The target is a bacterial protein of the TolC family, whose members are known as outer-membrane export channels. The sequence used here may represent just one domain of it.

Target sequence: MSDVVEVQDTNVSNGDYPTGAFAQSLYRNNRKIRQDRADQIIESAQIHYKRECEDIALNIKQLQREQDNMLDLSPTDARSLVLASDFNAKEYTEKDIAIGVKIRNLQIKLDIAQKRYESLFGETLNL

Starting design, a 94-residue minibinder: SDDDDEDEELIEEAEEILDEIDEVLEEIPEGQKELYELIAELPEIVNNEEEFEKNLANIKKKKKAIRKLQKKLDKLVEKFFKLAEKIAEEEDDD

Co-folded model of the target and the binder:
């Protein structure tokens, strides 16, 4: 989209230049187009940074659910899992710890992203 | 003198928070060890329905307790940093 006014001054037939009303109309229209573009850019940036925060929060919730659901089975299903020849209590415990570390790292990232969003846009995110 | 008393009180509060952080940092690995022991016991008691189901419930409770400790740690760390910022601001005002 061009900042150049599309309407040109086509004729100055008596040595005069375009009327002031015509020039003012071109100026107002061009200024409005520039303001609309700036508003769109700001809105697009705000959506982008908001989505970053929302994606991190979603990942945290997914990891929390994964951590909660390990060995959260019916007694029959849990018995079958524990009787499997490849059952390893150490592996289950280490996976639980590793998920906890990932959640804490993401919580730090979310805090940073949230504070940046609030600083840039003056709006608090409820996640 | 009022400034000196407030600074000393803030520093004492910060030291108390650090002591609480140290306690939680000891409790988390202890809870993780207990979680391991509960899970490792499951094959040994798999044929005792009452004990097996009790341990499954205890595993679930222990996971929640560990997560609660981690949330407590995060809150204590945040509280400590907010207090540190307050101490720094009062030094600049002098």
């Amino acid at each position: 989209m061009s900042d150049v006014v599309e309407v040109q001054d086509t004729n100055v037939s008596n040595g005069d230049y375009p009327t002031g009303a015509f020039a003012q109309s071109l100026y107002r229209n061009n200024r409005k187009i520039r303001q609309d573009r700036a508003d769109q850019i700001i809105e697009s940036a705000q959506i982008h940074y908001k989505r970053e925060c929302e994606d991190i929060a979603l990942n945290i919730k997914q990891l929390q659910r994964e951590q909660d659901n390990m060995l959260d089975l019916s007694p029959t299903d849990a018995r079958s899992l524990v009787l499997a020849s490849d059952f390893n209590a150490k592996e289950y415990t280490e996976k639980d710890i590793a998920i906890g570390v990932k959640i804490r790292n993401l919580q730090i990232k979310l805090d940073i992203a949230q504070k940046r969003y609030e600083s840039l846009f003056g709006e608090t995110l409820n996640l | 003198s009022d400034d000196d008393d407030e600074d000393e009180e803030l520093i004492e509060e910060a030291e108390e928070i650090l002591d609480e952080i140290d306690e939680v940092l000891e409790e988390i690995p202890e809870g993780q060890k207990e979680l391991y022991e509960l899970i490792a016991e499951l094959p040994e008691i798999v044929n005792n329905e009452e004990e097996f189901e009790k341990n499954l419930a205890n595993i679930k409770k222990k996971k929640k307790a560990i997560r609660k400790l981690q949330k407590k740690l995060d809150k204590l760390v945040e509280k400590f940093f907010k207090l540190a910022e307050k101490i720094a601001e009062e030094e600049d005002d002098d």

The site is largely helical and runs from Gln64 to Lys115 of the target. It combines nonpolar residues such as Leu71, Pro75, Val82 and Phe87 with charged ones such as Asp68, Asp72 and Arg104. The binder meets it with two helices and the loop between them. Every structure and outcome below is a computed estimate, presumably a sensible one, and none has been measured. In each round, mutations are made in the current lead and the variant is compared with it.

## Round 1: Lys63Ala/Val77Gly

Both mutations lie in the binder's second helix, where Lys63 hydrogen-bonds to the backbone of target Gln67 and Met70, and Val77 has no lasting contact. The variant ranks better and becomes the current lead.

Ala63 rests against target Leu71, while Gly77 stays out of the interface. Binder Ile39 shifts from target Leu71 to Tyr92, binder Val46 and Leu56 gain target Val82 and Pro75 respectively, and binder Arg67 loses its bond to the backbone of target Gln64. A small nonpolar group may suit Leu71 better than a long charged one, although a contribution from Gly77 cannot be excluded.

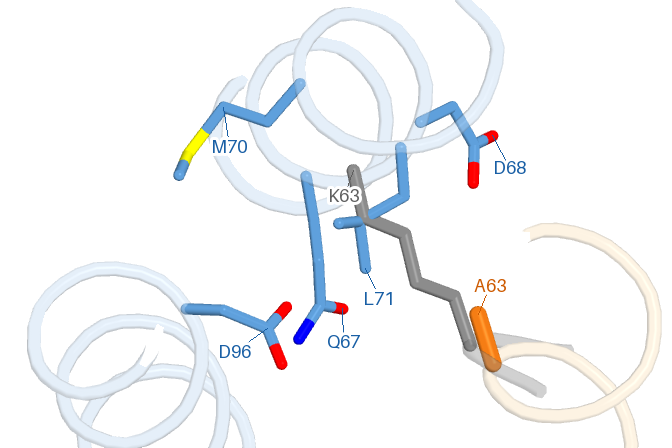
Lys63Ala beside target Gln67, Met70 and Leu71, with the old side chain in gray, the new one in orange and target residues in blue. Each close-up shows one of several predicted models, with close polar atoms joined by dashes; the text follows the consensus of the predictions, so the two can differ.

## Round 2: Lys60His/Arg67His

In the binder's second helix, Lys60 forms a salt bridge with target Asp72 and Arg67 forms one with target Asp68. With histidine at both positions, the modelled interface deteriorates, and the lead is unchanged.

His60 hydrogen-bonds to Asp72 and His67 leans on target Gln67, but both salt bridges are gone. Histidine is shorter and mostly uncharged, so it probably complements these aspartates less well.

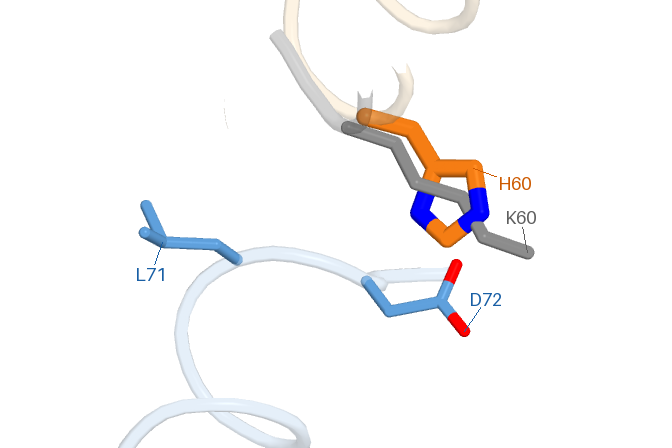
Lys60His near target Leu71 and Asp72.

## Round 3: Ile39Tyr/Phe52Tyr

Ile39, in the binder's first helix, lies against target Ala89 and Tyr92. Phe52, in the second, covers target Ala78, Arg79 and Val82. The pair is predicted to destabilize the complex severely and is discarded.

No reliable binding arrangement emerges. An aromatic ring may be too bulky at 39, or the added hydroxyl at 52 may be buried without a partner.

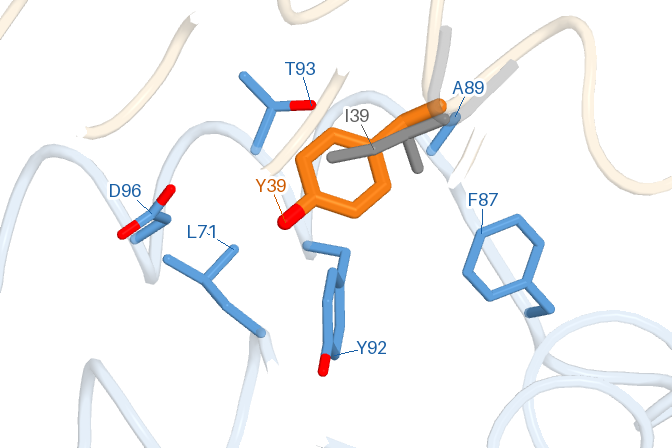
Ile39Tyr with target Leu71, Phe87, Ala89 and Tyr92.

## Round 4: Ala40Glu/Glu53Ile

Ala40 of the binder's first helix only grazes target Ala89, and Glu53 of the second sits against target Pro75. The ranking is essentially unchanged, so the lead stays.

Glu40 now reaches Ala89, and Ile53 keeps the contact with Pro75. That contact apparently does not require a charge at 53.

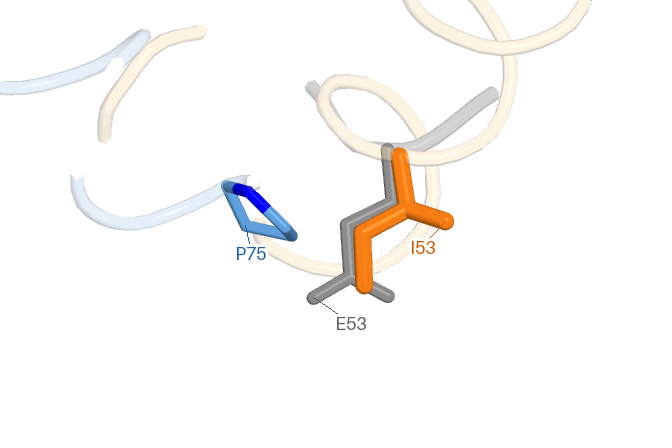
Glu53Ile next to target Pro75.

## Round 5: Gln70Asn/Glu78Lys

Neither Gln70 nor Glu78, both in the binder's second helix, holds a steady contact with the target. These mutations are predicted to boost binding, and the variant becomes the current lead.

Asn70 remains unengaged, but Lys78 lies against target Asp111 and forms a salt bridge with it. Binder Glu85 also pairs with target Lys115, and binder Arg67 regains the backbone of target Gln64, although binder Asp74 comes close to the like-charged Asp111. Turning an acid into a base opposite an aspartate is the likeliest source of the gain, though the two mutations are not tested apart.

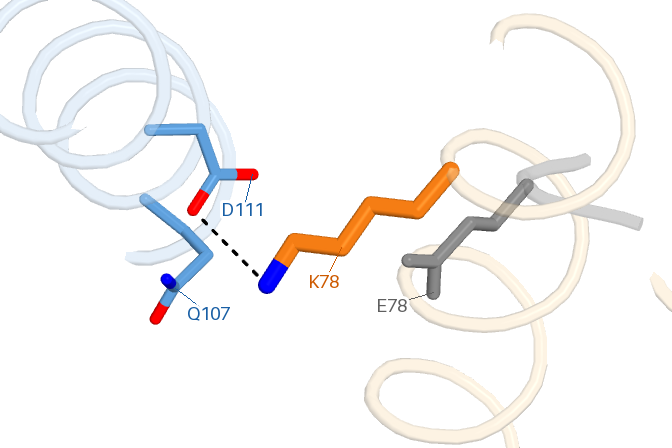
Glu78Lys with target Gln107 and Asp111.

## Round 6: Ile28Phe/Leu35Phe

In the binder's first helix, Ile28 has no stable contact and Leu35 brushes target Leu71 and Asp96. The variant ranks far worse and is dropped.

Phe28 just reaches target Arg104, and Phe35 presses on target Leu71, Thr93 and Asp96. Meanwhile, binder Ile59 and Ala63 lose Leu71, and binder Arg67 loses target Gln64. The larger rings may gain their contacts by displacing the second helix.

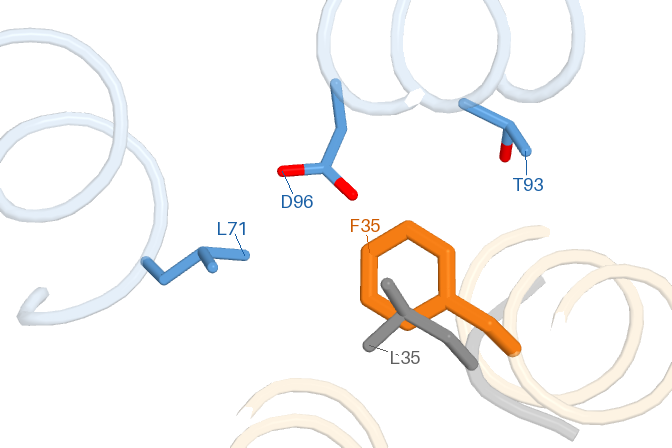
Leu35Phe among target Leu71, Thr93 and Asp96.

## Round 7: Leu42Val/Asp74Tyr

Leu42, in the binder's first helix, touches target Val82. Asp74, in the second, rests on target Gln107 near Asp111. Predicted binding is greatly diminished, and the lead is retained.

The variant cannot be placed on the target with confidence. Valine may be too short to reach Val82, or tyrosine too large beside Gln107, and either could outweigh the removal of a charge repulsion.

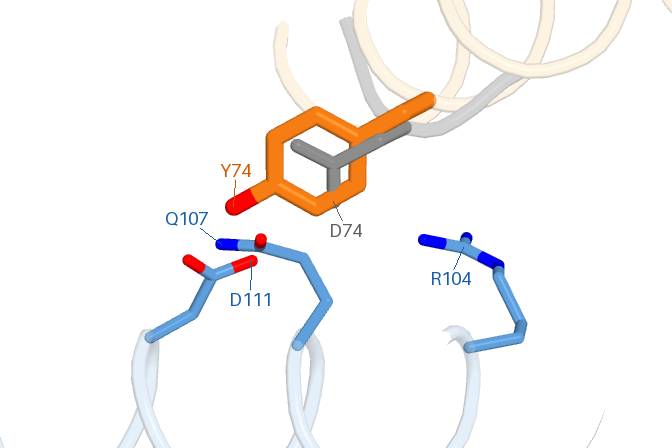
Asp74Tyr, superimposed on the lead's pose, with target Arg104, Gln107 and Asp111.

## Round 8: Gln32Lys/Ile39Val

These mutations fall in the binder's first helix, where Gln32 meets target Ile97 and Ile39 meets target Ala89 and Tyr92. The modelled interface deteriorates sharply, and neither is kept.

Both new side chains preserve those contacts. Elsewhere, however, binder Pro43, Ile59 and Lys60 lose their packing against target Val82, Leu71 and Asp72, respectively. A smaller residue at 39 or a charge beside Ile97 may alter how the whole binder sits.

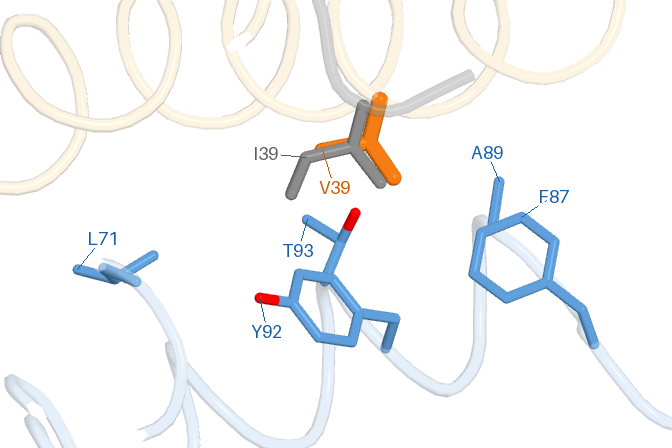
Ile39Val near target Phe87, Ala89 and Tyr92.

## Round 9: Arg67Glu/Glu85Ala

Binder Arg67 hydrogen-bonds to target Gln67 and the backbone of Gln64, and forms a salt bridge with Asp68. Further along the second helix, Glu85 pairs with target Lys115. The variant ranks worse and is set aside.

Glu67 now places a negative charge near Asp68, Ala85 makes no lasting contact, and the bridge from binder Lys78 to target Asp111 also disappears. Poorer charge complementarity along this helix is the probable cause.

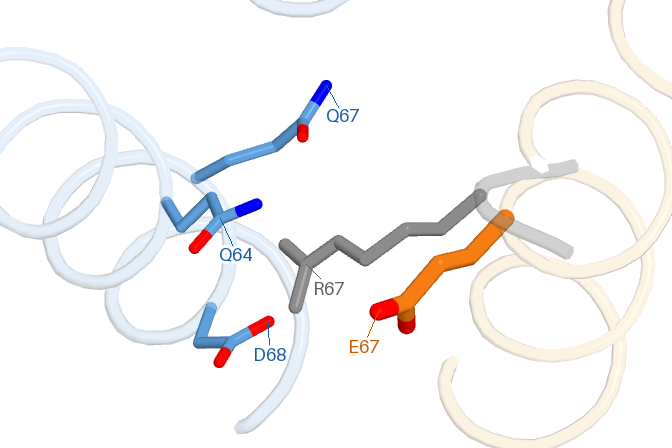
Arg67Glu facing target Gln64, Gln67 and Asp68.

## Round 10: Leu42Val/Arg67Gly

Here the mutations affect binder Leu42, which lies on target Val82, and binder Arg67, which bonds to target Gln64, Gln67 and Asp68. Strong destabilization of the complex is predicted, and the lead stands.

No dependable pose is found. Glycine removes the side chain behind those polar bonds and tends to weaken helices. Leu42Val also appears in round 7 with a similar result, which casts suspicion on it without isolating it.

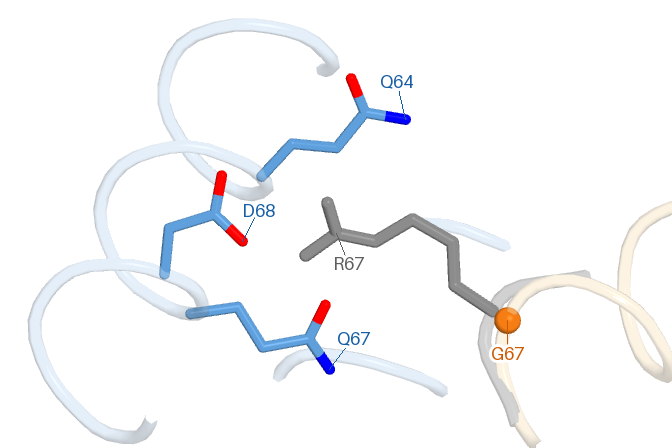
Arg67Gly, overlaid on the lead's pose, with target Gln64, Gln67 and Asp68.

## Round 11: Tyr36Trp/Arg67Trp

Tyr36 of the binder's first helix lies across target Ala89, Lys90 and Thr93, while binder Arg67 engages target Asp68 and the nearby glutamines. The double tryptophan variant ranks much worse and is not adopted.

Its position on the target is uncertain. Tryptophan cannot replace the salt bridge at 67, and its larger ring system may fit poorly at 36.

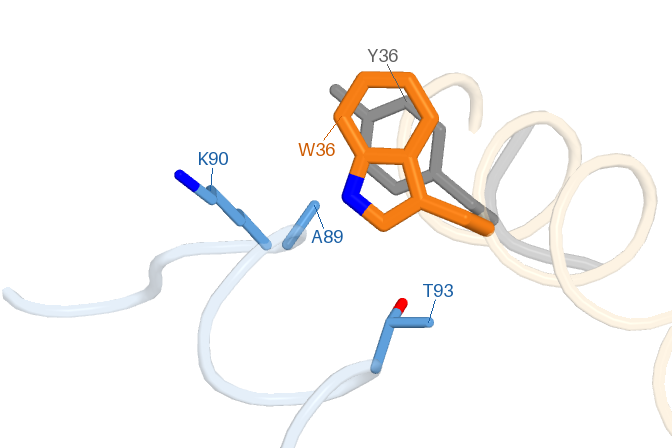
Tyr36Trp with target Ala89, Lys90 and Thr93.

## Round 12: Leu56Ser/Lys78Arg

In the binder's second helix, Leu56 sits against target Pro75 and Ala78, and Lys78 pairs with target Asp111. The mutations are predicted to diminish binding substantially, so the lead remains.

The prediction settles on no convincing complex. Arginine preserves the charge at 78, whereas serine strips away a hydrophobic side chain facing a nonpolar patch, making Leu56Ser the more plausible cause.

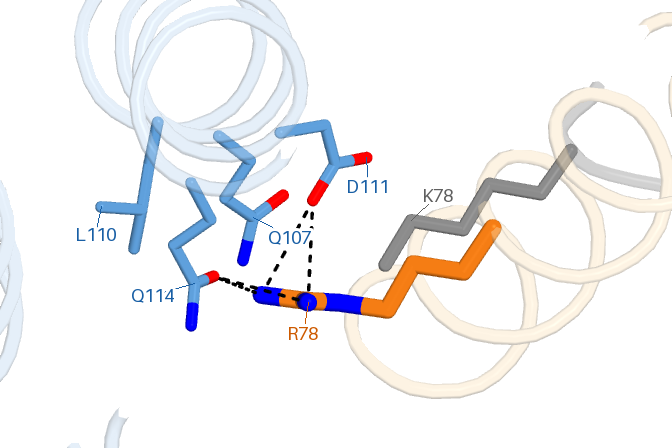
Lys78Arg near target Gln107, Leu110, Asp111 and Gln114.

## Round 13: Leu42Met/Pro43Ala

Leu42 and Pro43 of the binder's first helix both touch target Val82, and Pro43 also touches target Phe87. The modelled interface is about as good as before, and the lead is not replaced.

Met42 maintains the contact with Val82, while Ala43 only skims that residue and no longer reaches Phe87. A long, flexible hydrophobic side chain seems adequate at 42, and the proline appears dispensable in this combination.

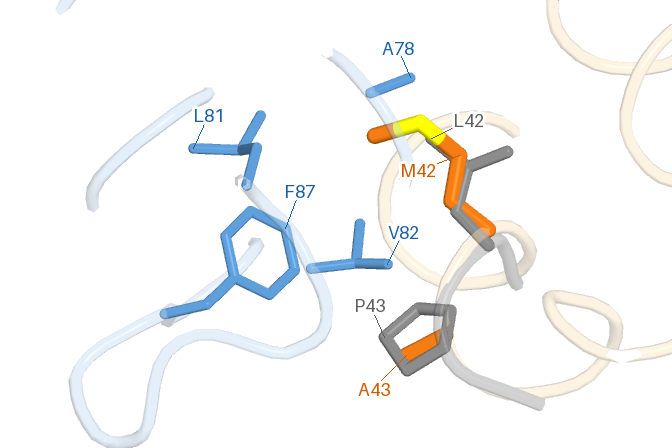
Leu42Met/Pro43Ala beside target Val82 and Phe87.

## Round 14: Glu53Phe/Arg67Met

Binder Glu53 contacts target Pro75, and binder Arg67 bonds to target Gln64, Gln67 and Asp68. This variant ranks far below the current lead and is discarded.

Phe53 still lies on Pro75, but Met67 holds no steady contact. Since position 53 accepts isoleucine in round 4, the lost polar bonds at 67 are the likelier explanation, although the bulk of phenylalanine may contribute.

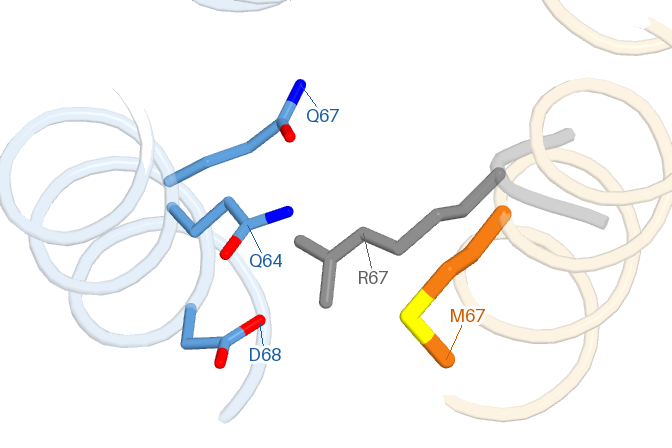
Arg67Met opposite target Gln64, Gln67 and Asp68.

## Round 15: Glu53Met/Lys78Arg

The binder residues replaced are Glu53, against target Pro75, and Lys78, paired with target Asp111. Predicted binding hardly changes, and the lead is kept.

Met53 stays on Pro75 and Arg78 retains the salt bridge, though binder Phe52 loses target Val82. Either basic residue thus seems to serve at 78, which points more firmly to Leu56Ser as the cause of the decline in round 12.

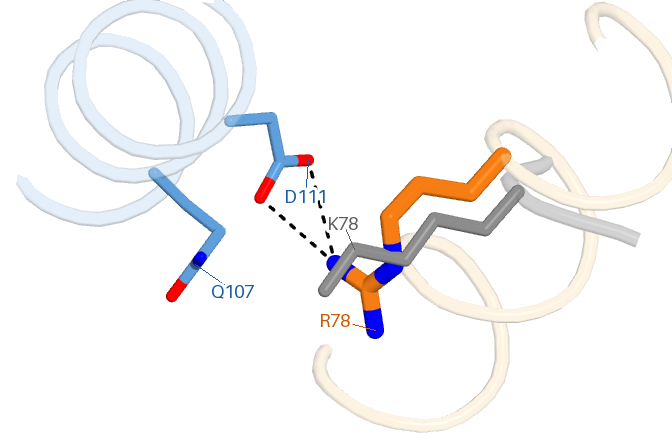
Lys78Arg with target Gln107 and Asp111.

## Round 16: Leu42Phe/Leu73Phe

Leu42 in the binder's first helix rests on target Val82, and Leu73 in the second makes only glancing contact with target Arg104. The pair is predicted to destabilize the complex markedly and is not carried forward.

Phe42 keeps Val82 and Phe73 lies against target Arg104 and Ile108, but binder Ile59 loses target Leu71. As in round 6, added bulk may disturb the fit, though these contacts do not account well for so large a drop.

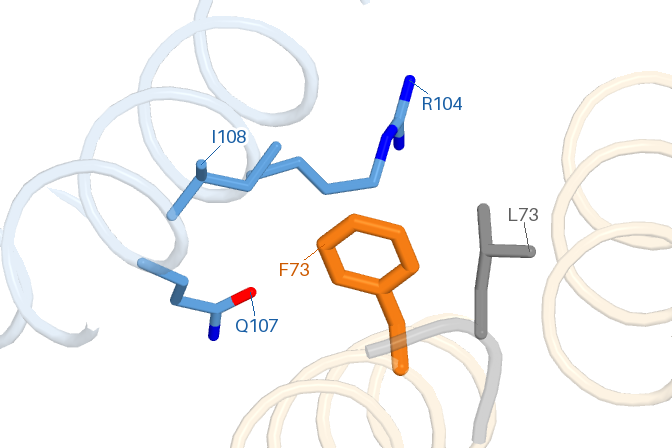
Leu73Phe with target Arg104, Gln107 and Ile108.

## Round 17: Gln32Leu/Asp74Glu

Binder Gln32 touches target Ile97, and binder Asp74 touches target Gln107 close to Asp111. The modelled interface deteriorates greatly, leaving the lead in place.

Leu32 still meets Ile97, whereas Glu74 scarcely reaches Gln107. Binder Arg67, though unmutated, loses its hydrogen bonds to target Gln64 and Gln67. This suggests a shift in the second helix, for which either mutation could be responsible.

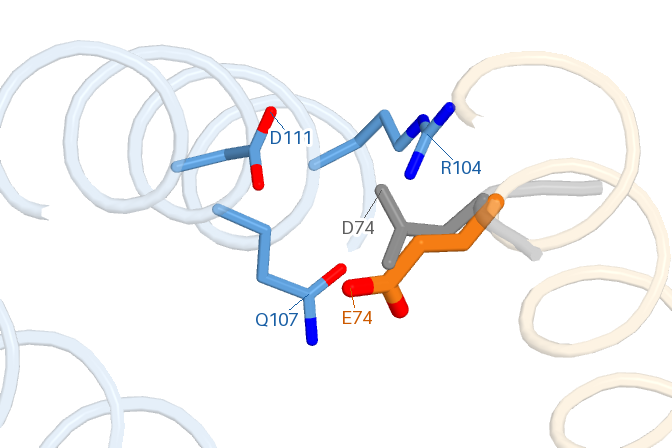
Asp74Glu near target Arg104, Gln107 and Asp111.

## Round 18: Gln32Lys/Phe81Leu

Gln32 of the binder's first helix lies against target Ile97, while Phe81 of the second has no persistent target contact. The variant ranks far worse and is dropped.

Lys32 only brushes target Asp96 and Ile97, and Leu81 grazes target Lys115. Binder Tyr36, Pro43 and Arg67 lose target Ala89, Val82 and Gln67, respectively. This is another large decline involving position 32, hinting that glutamine suits it, although Phe81 may also support the binder's own fold.

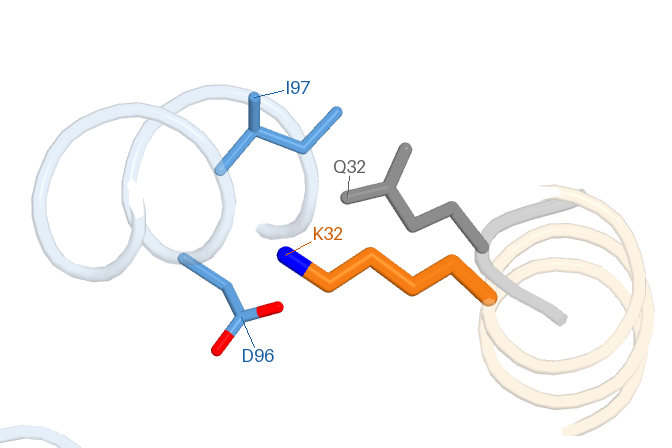
Gln32Lys beside target Asp96 and Ile97.

## Round 19: Phe52Lys/Arg67Tyr

In the binder's second helix, Phe52 covers target Ala78, Arg79 and Val82, and Arg67 bonds to target Gln64, Gln67 and Asp68. A steep fall in binding is predicted, and the lead is unchanged.

No trustworthy pose results. Lysine would bring a positive charge onto a largely nonpolar patch beside Arg79, and tyrosine cannot form a salt bridge with Asp68, so both mutations may contribute.

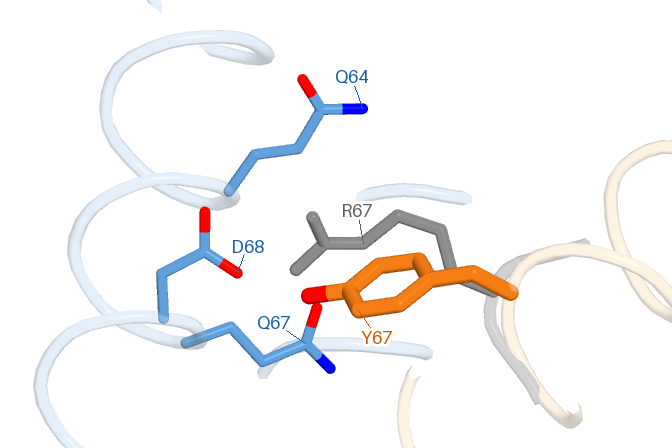
Arg67Tyr, placed on the lead's pose, with target Gln64, Gln67 and Asp68.

## What the target asks of a binder

The best design overall is the lead from round 5, which carries Lys63Ala/Gln70Asn/Val77Gly/Glu78Lys. It ranks far better than the starting design, and its interface is predicted with confidence.

Final design: SDDDDEDEELIEEAEEILDEIDEVLEEIPEGQKELYELIAELPEIVNNEEEFEKNLANIKKKAKAIRKLNKKLDKLGKKFFKLAEKIAEEEDDD

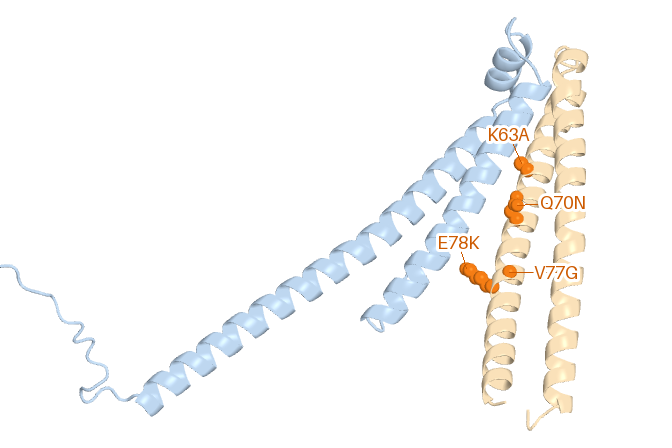
The whole final complex, with the target in pale blue, the binder in pale orange and the side chains that differ from the start as orange spheres.

The predictions favor a closely fitted nonpolar surface, although paired mutations leave most individual contributions inferred. Binder Tyr36 and Ile39 cover the target from Ala89 to Thr93, with binder Gln32 nearby on target Ile97. Binder Leu42, Val46, Phe52 and Leu56 cover the patch from target Pro75 to Leu83, and binder Ile59 and the small Ala63 meet target Leu71. There is some latitude: methionine is tolerated at binder position 42, alanine at 43, and isoleucine or methionine at 53.

Along the second helix, the predictions favor complementary charges: binder Lys60 for target Asp72, Arg67 for Asp68, lysine or arginine at 78 for Asp111, and Glu85 for Lys115. Every variant lacking binder Arg67 ranks worse, consistent with its ability to combine a salt bridge with hydrogen bonds.

The predictions disfavor neutralizing or reversing these charges, placing polar residues at binder positions 52 or 56, and shortening 39 or 42 to valine. Variants that replace binder Gln32 or Asp74 also fare poorly, as do all those that introduce a phenylalanine, tyrosine or tryptophan, even when the ring makes new contacts.